Side-chain changes in a minibinder against a DUF4362 protein

An exposed beta sheet poses an awkward chemical problem when aromatic rings lie among acidic and basic side chains. A binder must cover the nonpolar patches while compensating any charged group that it cuts off from water. Such was the site on this target, a DUF4362 domain-containing protein from Bacillaceae. All structures and binding outcomes described here were predicted by computation, and none was measured.

Target sequence: MKIQYKKYALPIVSLALFTLIGCANNEKNNNKNETYTFEASKKRGDIIENNDKIYNIEKLDTFVENYNSNKDDSVRITKFNNKNEPIIIDLTVKKEKGSTSIYYDVDYTKTSEKHNENKDIQYSNNTCQKIQKDTGDNKVTYKLECPDTINLITAPK

Starting minibinder, 86 residues: MSKLEKIKKIAEELGFDALLLFGDKLRVFFPNKPGTVLSFYEKEDGEIRVPIKSPVKNAYILFKKLGLEKFNAEKMRIFFEEMLKE

Here is the predicted structure of the unmutated complex.
């Protein structure tokens, strides 16, 4: 009985498939360029940092709570630079036999900014030990402890 | 079935746990090494990538040697079989 959602999703999926099958050269570029725009990221429900504005930060609070409770979770943080180019950060907390780990990865392929000396390093991933919400006087910083400390997001209170 | 879903199935048949994320990424967890993960990314052109830097040091070299940017099920199975020897 829950298959109804699949049927109602078909028009949207069919539209996307139709644009791919309809193969004019411009059609591919249009679809691919729109996957990681601000509006697409917002509709997907990403945590977003765009200039000084942060969207969906409550998902990061939930992620921290799930980490502290040894519950699985995954979130995407999309950070836009001033050219509206995204850096995609994915976090997964996963309970495994005997431990709970945080998996962290970054996709740099969608920005023109130099992030590494080696241009071939377009994707990076690491395993991290913990995440915490550090509340200061006027700001909140979400910190991820990997080999080094990473400040994921700093938000005003 | 997407390429990442095919990779997930192959990995699971060989004893890896795997998680498909956000439609464009697969995380593959090593069965006897807690904290060891390899991520697979599907680019917009349909090619597959793995990170150059990851906890699985030899993964990038073998992935490139097997030409797995273009998905091939037999070679992907070989890739995972070799990764289990790590």
């Amino acid at each position: 009985m829950k298959i109804q959602y699949k049927k109602y999703a078909l028009p949207i999926v069919s539209l996307a498939l139709f644009t791919l099958i309809g193969c004019a050269n411009n059609e591919k570029n249009n679809n691919k360029n729109e996957t990681y725009t601000f509006e697409a990221s917002k509709k997907r429900g990403d945590i977003i940092e765009n200039n000084d504005k942060i969207y969906n930060i409550e998902k990061l609070d939930t992620f921290v709570e799930n980490y502290n409770s040894n519950k699985d979770d995954s979130v995407r943080i999309t950070k836009f630079n001033n050219k509206n180019e995204p850096i995609i950060i994915d976090l997964t907390v996963k309970k495994e036999k005997g431990s709970t780990s945080i998996y962290y990865d970054v996709d740099y392929t969608k920005t023109s900014e130099k992030h590494n000396e080696n241009k071939d390093i377009q994707y990076s991933n690491n395993t991290c030990q913990k995440i915490q919400k550090d509340t200061g006087d006027n700001k909140v910083t979400y910190k991820l402890e990997c080999p080094d400390t990473i400040n994921l997001i700093t938000a005003p209170k | 079935m997407s390429k990442l879903e095919k990779i997930k199935k192959i990995a699971e048949e060989l004893g890896f746990d795997a998680l498909l994320l956000f439609g464009d990424k697969l995380r593959v967890f090593f069965p006897n090494k807690p904290g060891t993960v390899l991520s697979f990314y599907e680019k917009e052109d349909g090619e597959i990538r793995v990170p150059i830097k990851s906890p699985v040091k030899n993964a990038y070299i073998l992935f490139k040697k097997l030409g797995l940017e273009k998905f091939n099920a037999e070679k992907m199975r070989i890739f995972f079989e070799e990764m289990l020897k790590e």

The binder laid its strands and loops across target strands bearing R76, D90, K94, Y103, D105 and Y123. Each trial made a change to the parent, meaning the best design up to that point, and was compared with it.

Trial 1 made the change F22H in a binder loop, where phenylalanine rested against target S74, V75, R76 and D90. The modelled interaction got weaker, and the parent was kept. Histidine lay against target R44 and R76 but left the rest of the patch, which suggests that the smaller, more polar ring covered this surface less well.

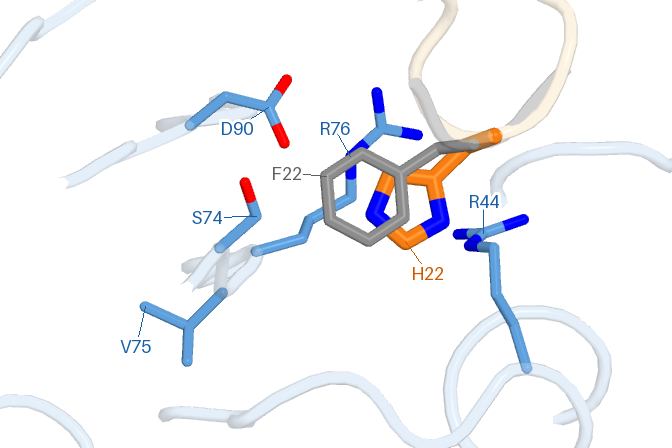
F22H is shown with the old side chain in gray, the new one in orange, and target R44, S74, V75, R76 and D90 in blue. Here and below, any dashes link polar atoms that lie close in one sampled model; the description keeps to bonds found in a majority of the models.

Trial 2, K53L, replaced a loop lysine whose backbone hydrogen-bonded to the backbone of target N125. Predicted binding stayed about the same, and the change was not adopted. Leucine lost that bond and touched target I121 instead, perhaps an even exchange.

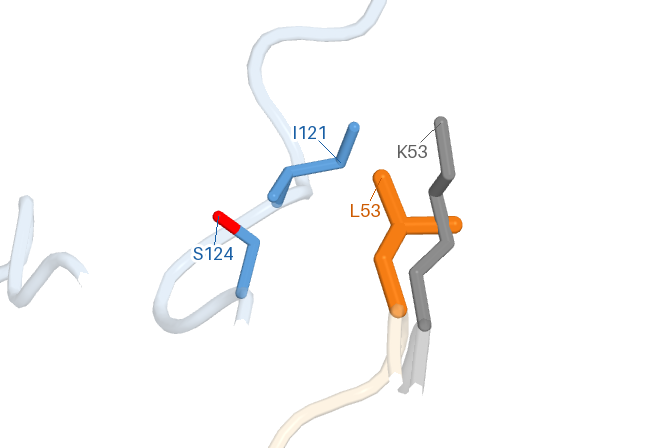
K53L is shown with target I121 and S124.

In trial 3, I52H altered the neighbouring loop residue, which leaned on target D120. The modelled interaction was essentially unchanged, so isoleucine stayed. Histidine found no consistent partner on the target, implying that the original contact contributed little in this parent.

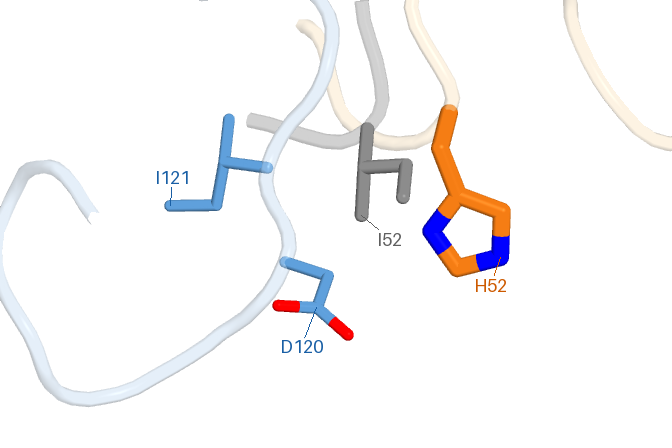
I52H is shown beside target D120 and I121.

Trial 4 introduced Y41I on the binder's third strand, where tyrosine lay against target Y123. The change was predicted to stabilize the complex and was carried forward. Isoleucine still met Y123, while binder K25 gained a hydrogen bond to that tyrosine and stopped packing against target D105. Binder L21 and P51 also reached target S74 and S124, respectively. A smaller, beta-branched residue suits a strand and may have let its neighbours settle more favorably.

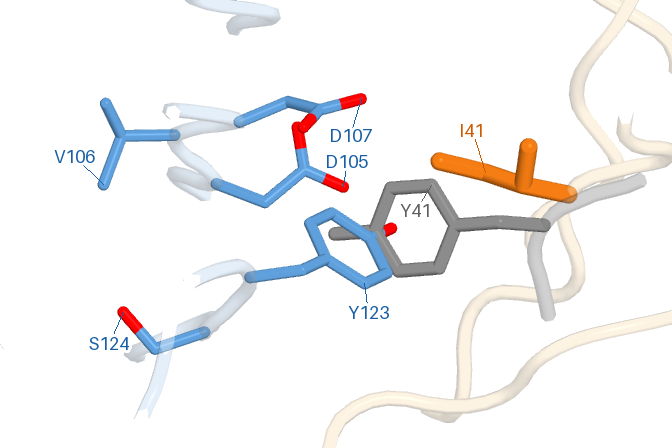
Y41I is shown with target D105, V106, D107, Y123 and S124.

Trial 5 tested F22A at the loop phenylalanine covering target S74, V75, R76 and D90. The variant was expected to be a much weaker binder and was set aside. Alanine only grazed target R44 and R76, and contacts with target S74 and Y123 were lost elsewhere. A methyl group probably could not fill the ring's space or support the packing around it.

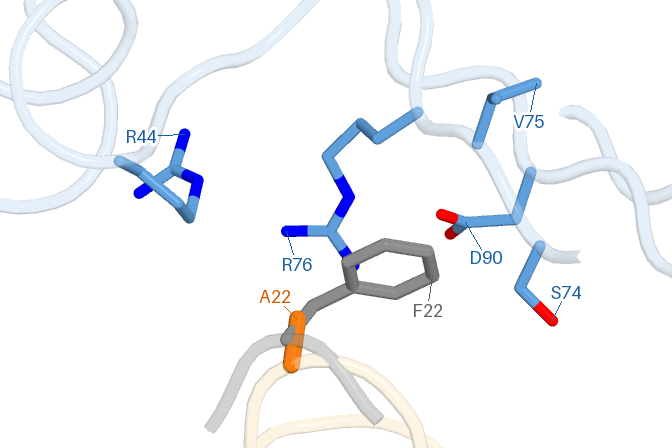
F22A is shown with target R44, S74, V75, R76 and D90.

In trial 6, D24W replaced a second-strand aspartate that hydrogen-bonded to target Y36 and formed a salt bridge with target R76. The modelled interaction became far weaker, leaving the parent in place. The tryptophan could not be placed reliably, so no new contacts could be interpreted. Loss of the carboxylate's polar pairings was a plausible cause.

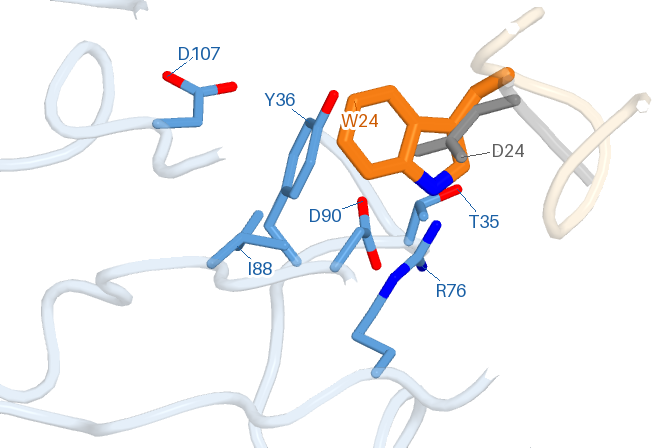
D24W is shown among target T35, Y36, R76, I88, D90 and D107.

Trial 7 applied F22H to the parent carrying I41, in which the phenylalanine still covered target S74, V75, R76 and D90. The change was predicted to destabilize the complex and was dropped. This time histidine touched V75 and R76 and hydrogen-bonded to D90, but binder L21 lost target S74, and binder K25 and R49 lost target Y123. Together with the alanine result, this suggested that broad nonpolar coverage mattered more here than an added hydrogen bond.

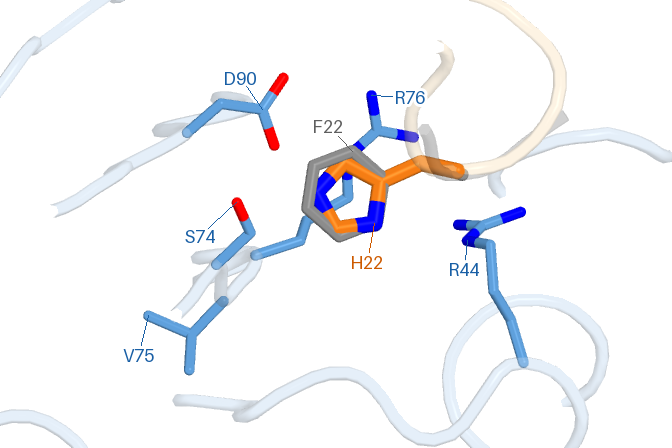
F22H is shown with target R44, S74, V75, R76 and D90.

Trial 8 made the change R27L on the second strand. The arginine hydrogen-bonded to target T92 and the backbone of target D90, lay against T92 and target Y103, and formed a salt bridge with target D105. The modelled interaction got stronger, and this variant became the parent. Leucine kept only the packing against T92, while binder S39 gained a hydrogen bond to target Y123. Removing water from arginine is costly, and its polar contacts may not have repaid that cost, particularly with binder K25 already paired to D105.

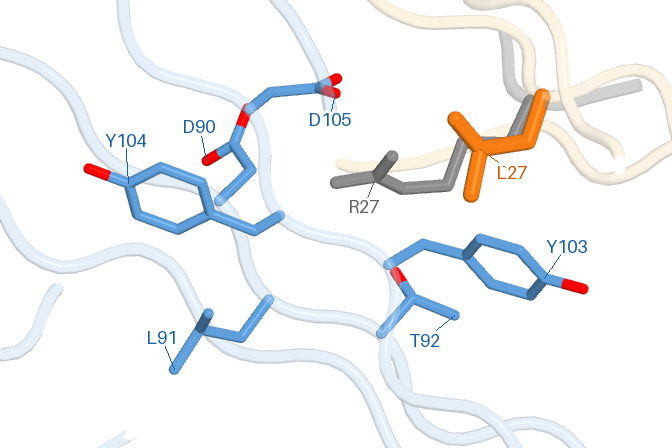
R27L is shown with target D90, L91, T92, Y103, Y104 and D105.

In trial 9, D24K put lysine in place of the strand aspartate paired with target Y36 and R76. A much weaker binder was expected, and the change was discarded. Lysine scarcely reached Y36, and the salt bridge from binder K25 to target D105 disappeared too. A positive side chain could not replace an acid as the partner of R76, which probably explained much of the loss.

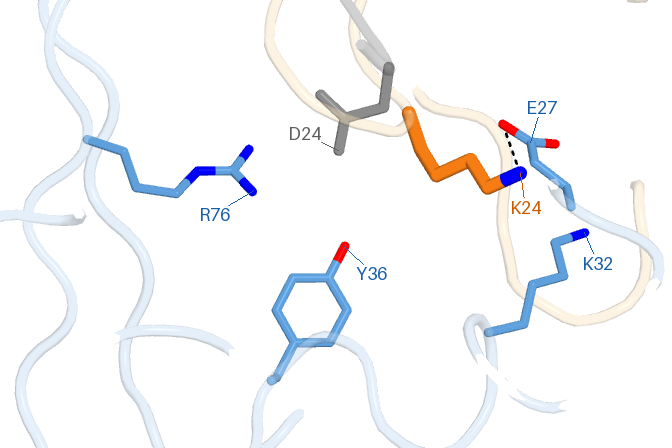
D24K is shown with target E27, K32, Y36 and R76.

Trial 10 tried K53H at the loop residue joined to target N125 by a backbone hydrogen bond. Predicted stability hardly moved, and lysine was retained. Histidine preserved the bond, as a main-chain contact readily allows. With leucine also tolerated, the side chain here seemed to matter little.

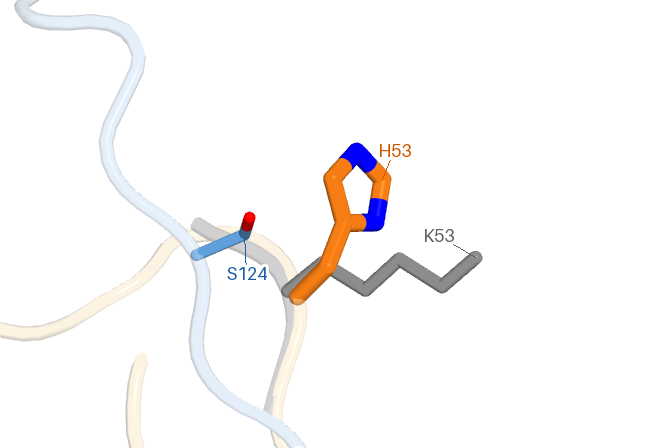
K53H is shown beside target S124.

Trial 11, D24M, exchanged the aspartate that engaged target Y36 and R76 for a flexible, uncharged residue. This was predicted to destabilize the complex greatly, so the parent stood. Methionine rested against Y36 but made neither the hydrogen bond nor the salt bridge. Since aromatic, basic and flexible nonpolar replacements had all fared badly, the missing carboxylate was the simplest shared explanation.

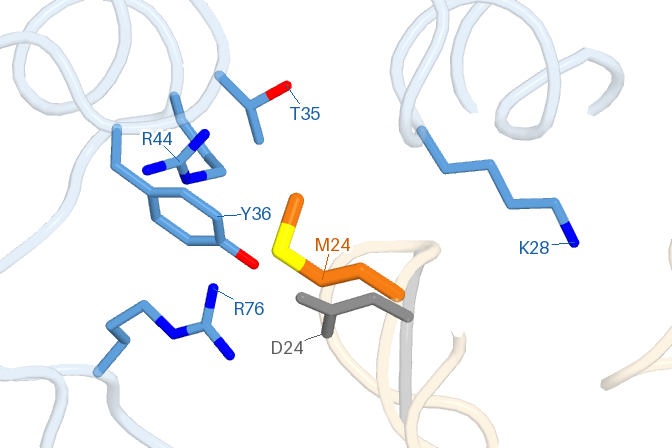
D24M is shown with target K28, T35, Y36, R44 and R76.

In trial 12, P51Q changed a loop proline lying along target Y123, S124 and N125. The variant was expected to bind about as well as the parent and was not taken forward. Glutamine touched only Y123, and the binder shifted, with its K53 losing the backbone bond to N125 and meeting target N126. The loop apparently had more than one comparable way to sit.

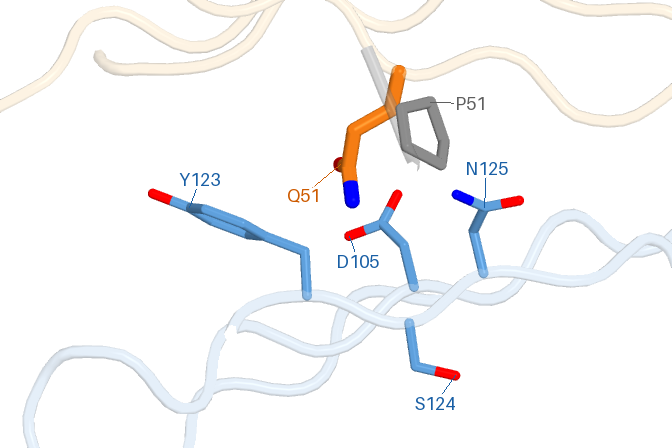
P51Q is shown with target D105, Y123, S124 and N125.

Trial 13 introduced F29E on the second strand, where phenylalanine pressed against target K94 and Y103. The modelled interaction weakened, and phenylalanine was kept. Glutamate formed a salt bridge with K94 but sat near the like charge of target E96, and binder G35 lost its backbone hydrogen bonds to E96 and Y103. The new ion pair probably could not offset the repulsion, the missing ring and the disturbed loop.

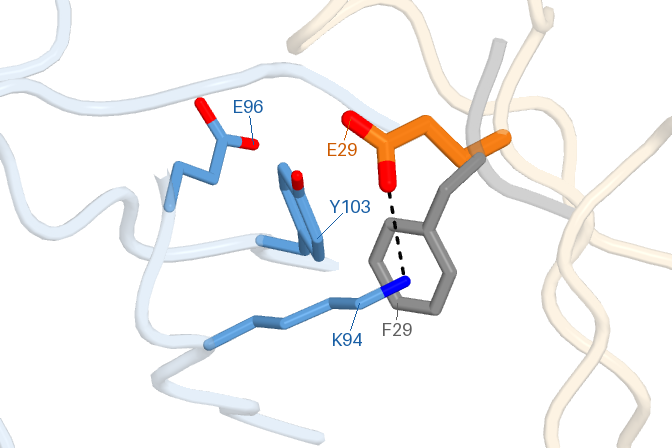
F29E is shown with target K94, E96 and Y103.

Trial 14 made the change V37S on the third strand, at a valine touching target Y103. The result was expected to be a stronger binder and became the parent. Serine still touched Y103, and binder L27 now reached that ring too. Binder K25 no longer sat near the like charge of target R76, although binder S39 lost its bond to target Y123. A small repacking may have helped, but the contacts did not clearly explain the gain.

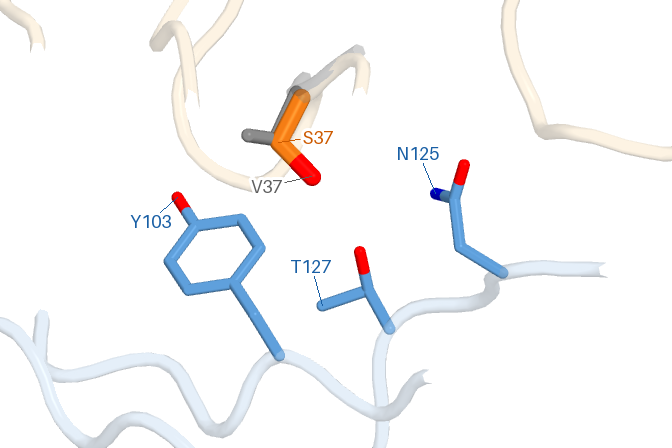
V37S is shown with target Y103, N125 and T127.

In trial 15, D17L replaced a first-strand aspartate that formed a salt bridge with target K94. Predicted binding was much the same, and the parent was retained. Leucine only brushed K94, and binder G35 lost its backbone bond to target Y103. The salt bridge may have been worth little, as is common when water competes for both charges.

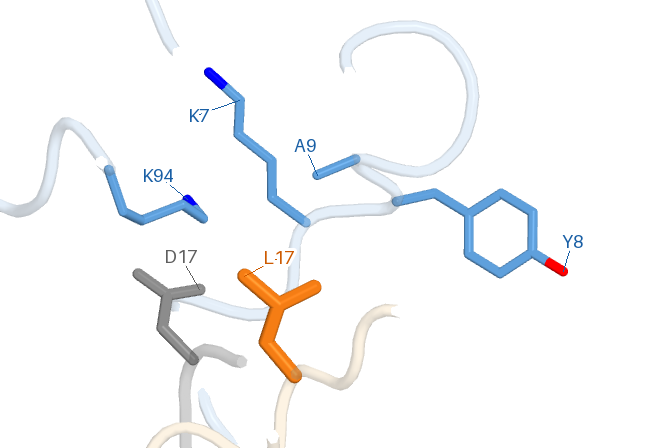
D17L is shown with target K7, Y8, A9 and K94.

The best design overall carried Y41I+R27L+V37S. Its interface was modelled with confidence, and it was expected to be a far stronger binder than the starting design.

Final sequence: MSKLEKIKKIAEELGFDALLLFGDKLLVFFPNKPGTSLSFIEKEDGEIRVPIKSPVKNAYILFKKLGLEKFNAEKMRIFFEEMLKE

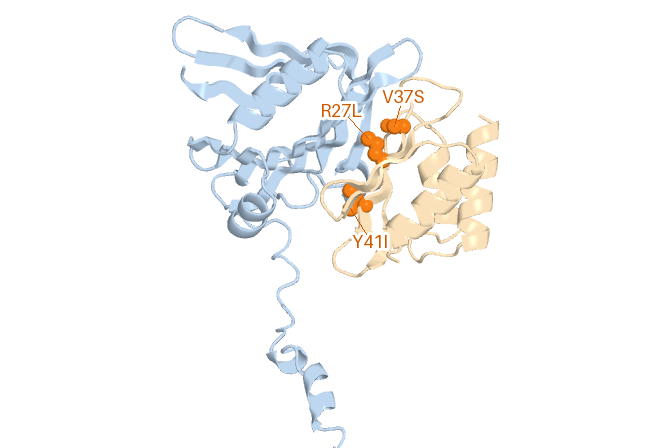
The whole final complex is shown with the target in pale blue, the binder in pale orange, and the side chains of Y41I+R27L+V37S as orange spheres.

Above all, the predictions favored a large nonpolar ring at binder position 22, covering target S74, V75, R76 and D90, and an aspartate at position 24, paired with target Y36 and R76. They also preferred phenylalanine to glutamate at position 29, against target K94 and Y103. Around the target's tyrosines they favored smaller side chains: leucine at binder position 27 and serine at 37 beside Y103, and isoleucine at 41 beside Y123. Binder positions 17, 51, 52 and 53 tolerated the replacements tried.

By these predictions, the changes to avoid were a small or polar residue at binder position 22, removal of the acid at 24, and an acid at 29 next to target E96. Salt bridges were best judged by their surroundings, since the one at binder position 24 appeared critical while those at 17 and 27 could be given up without a predicted penalty.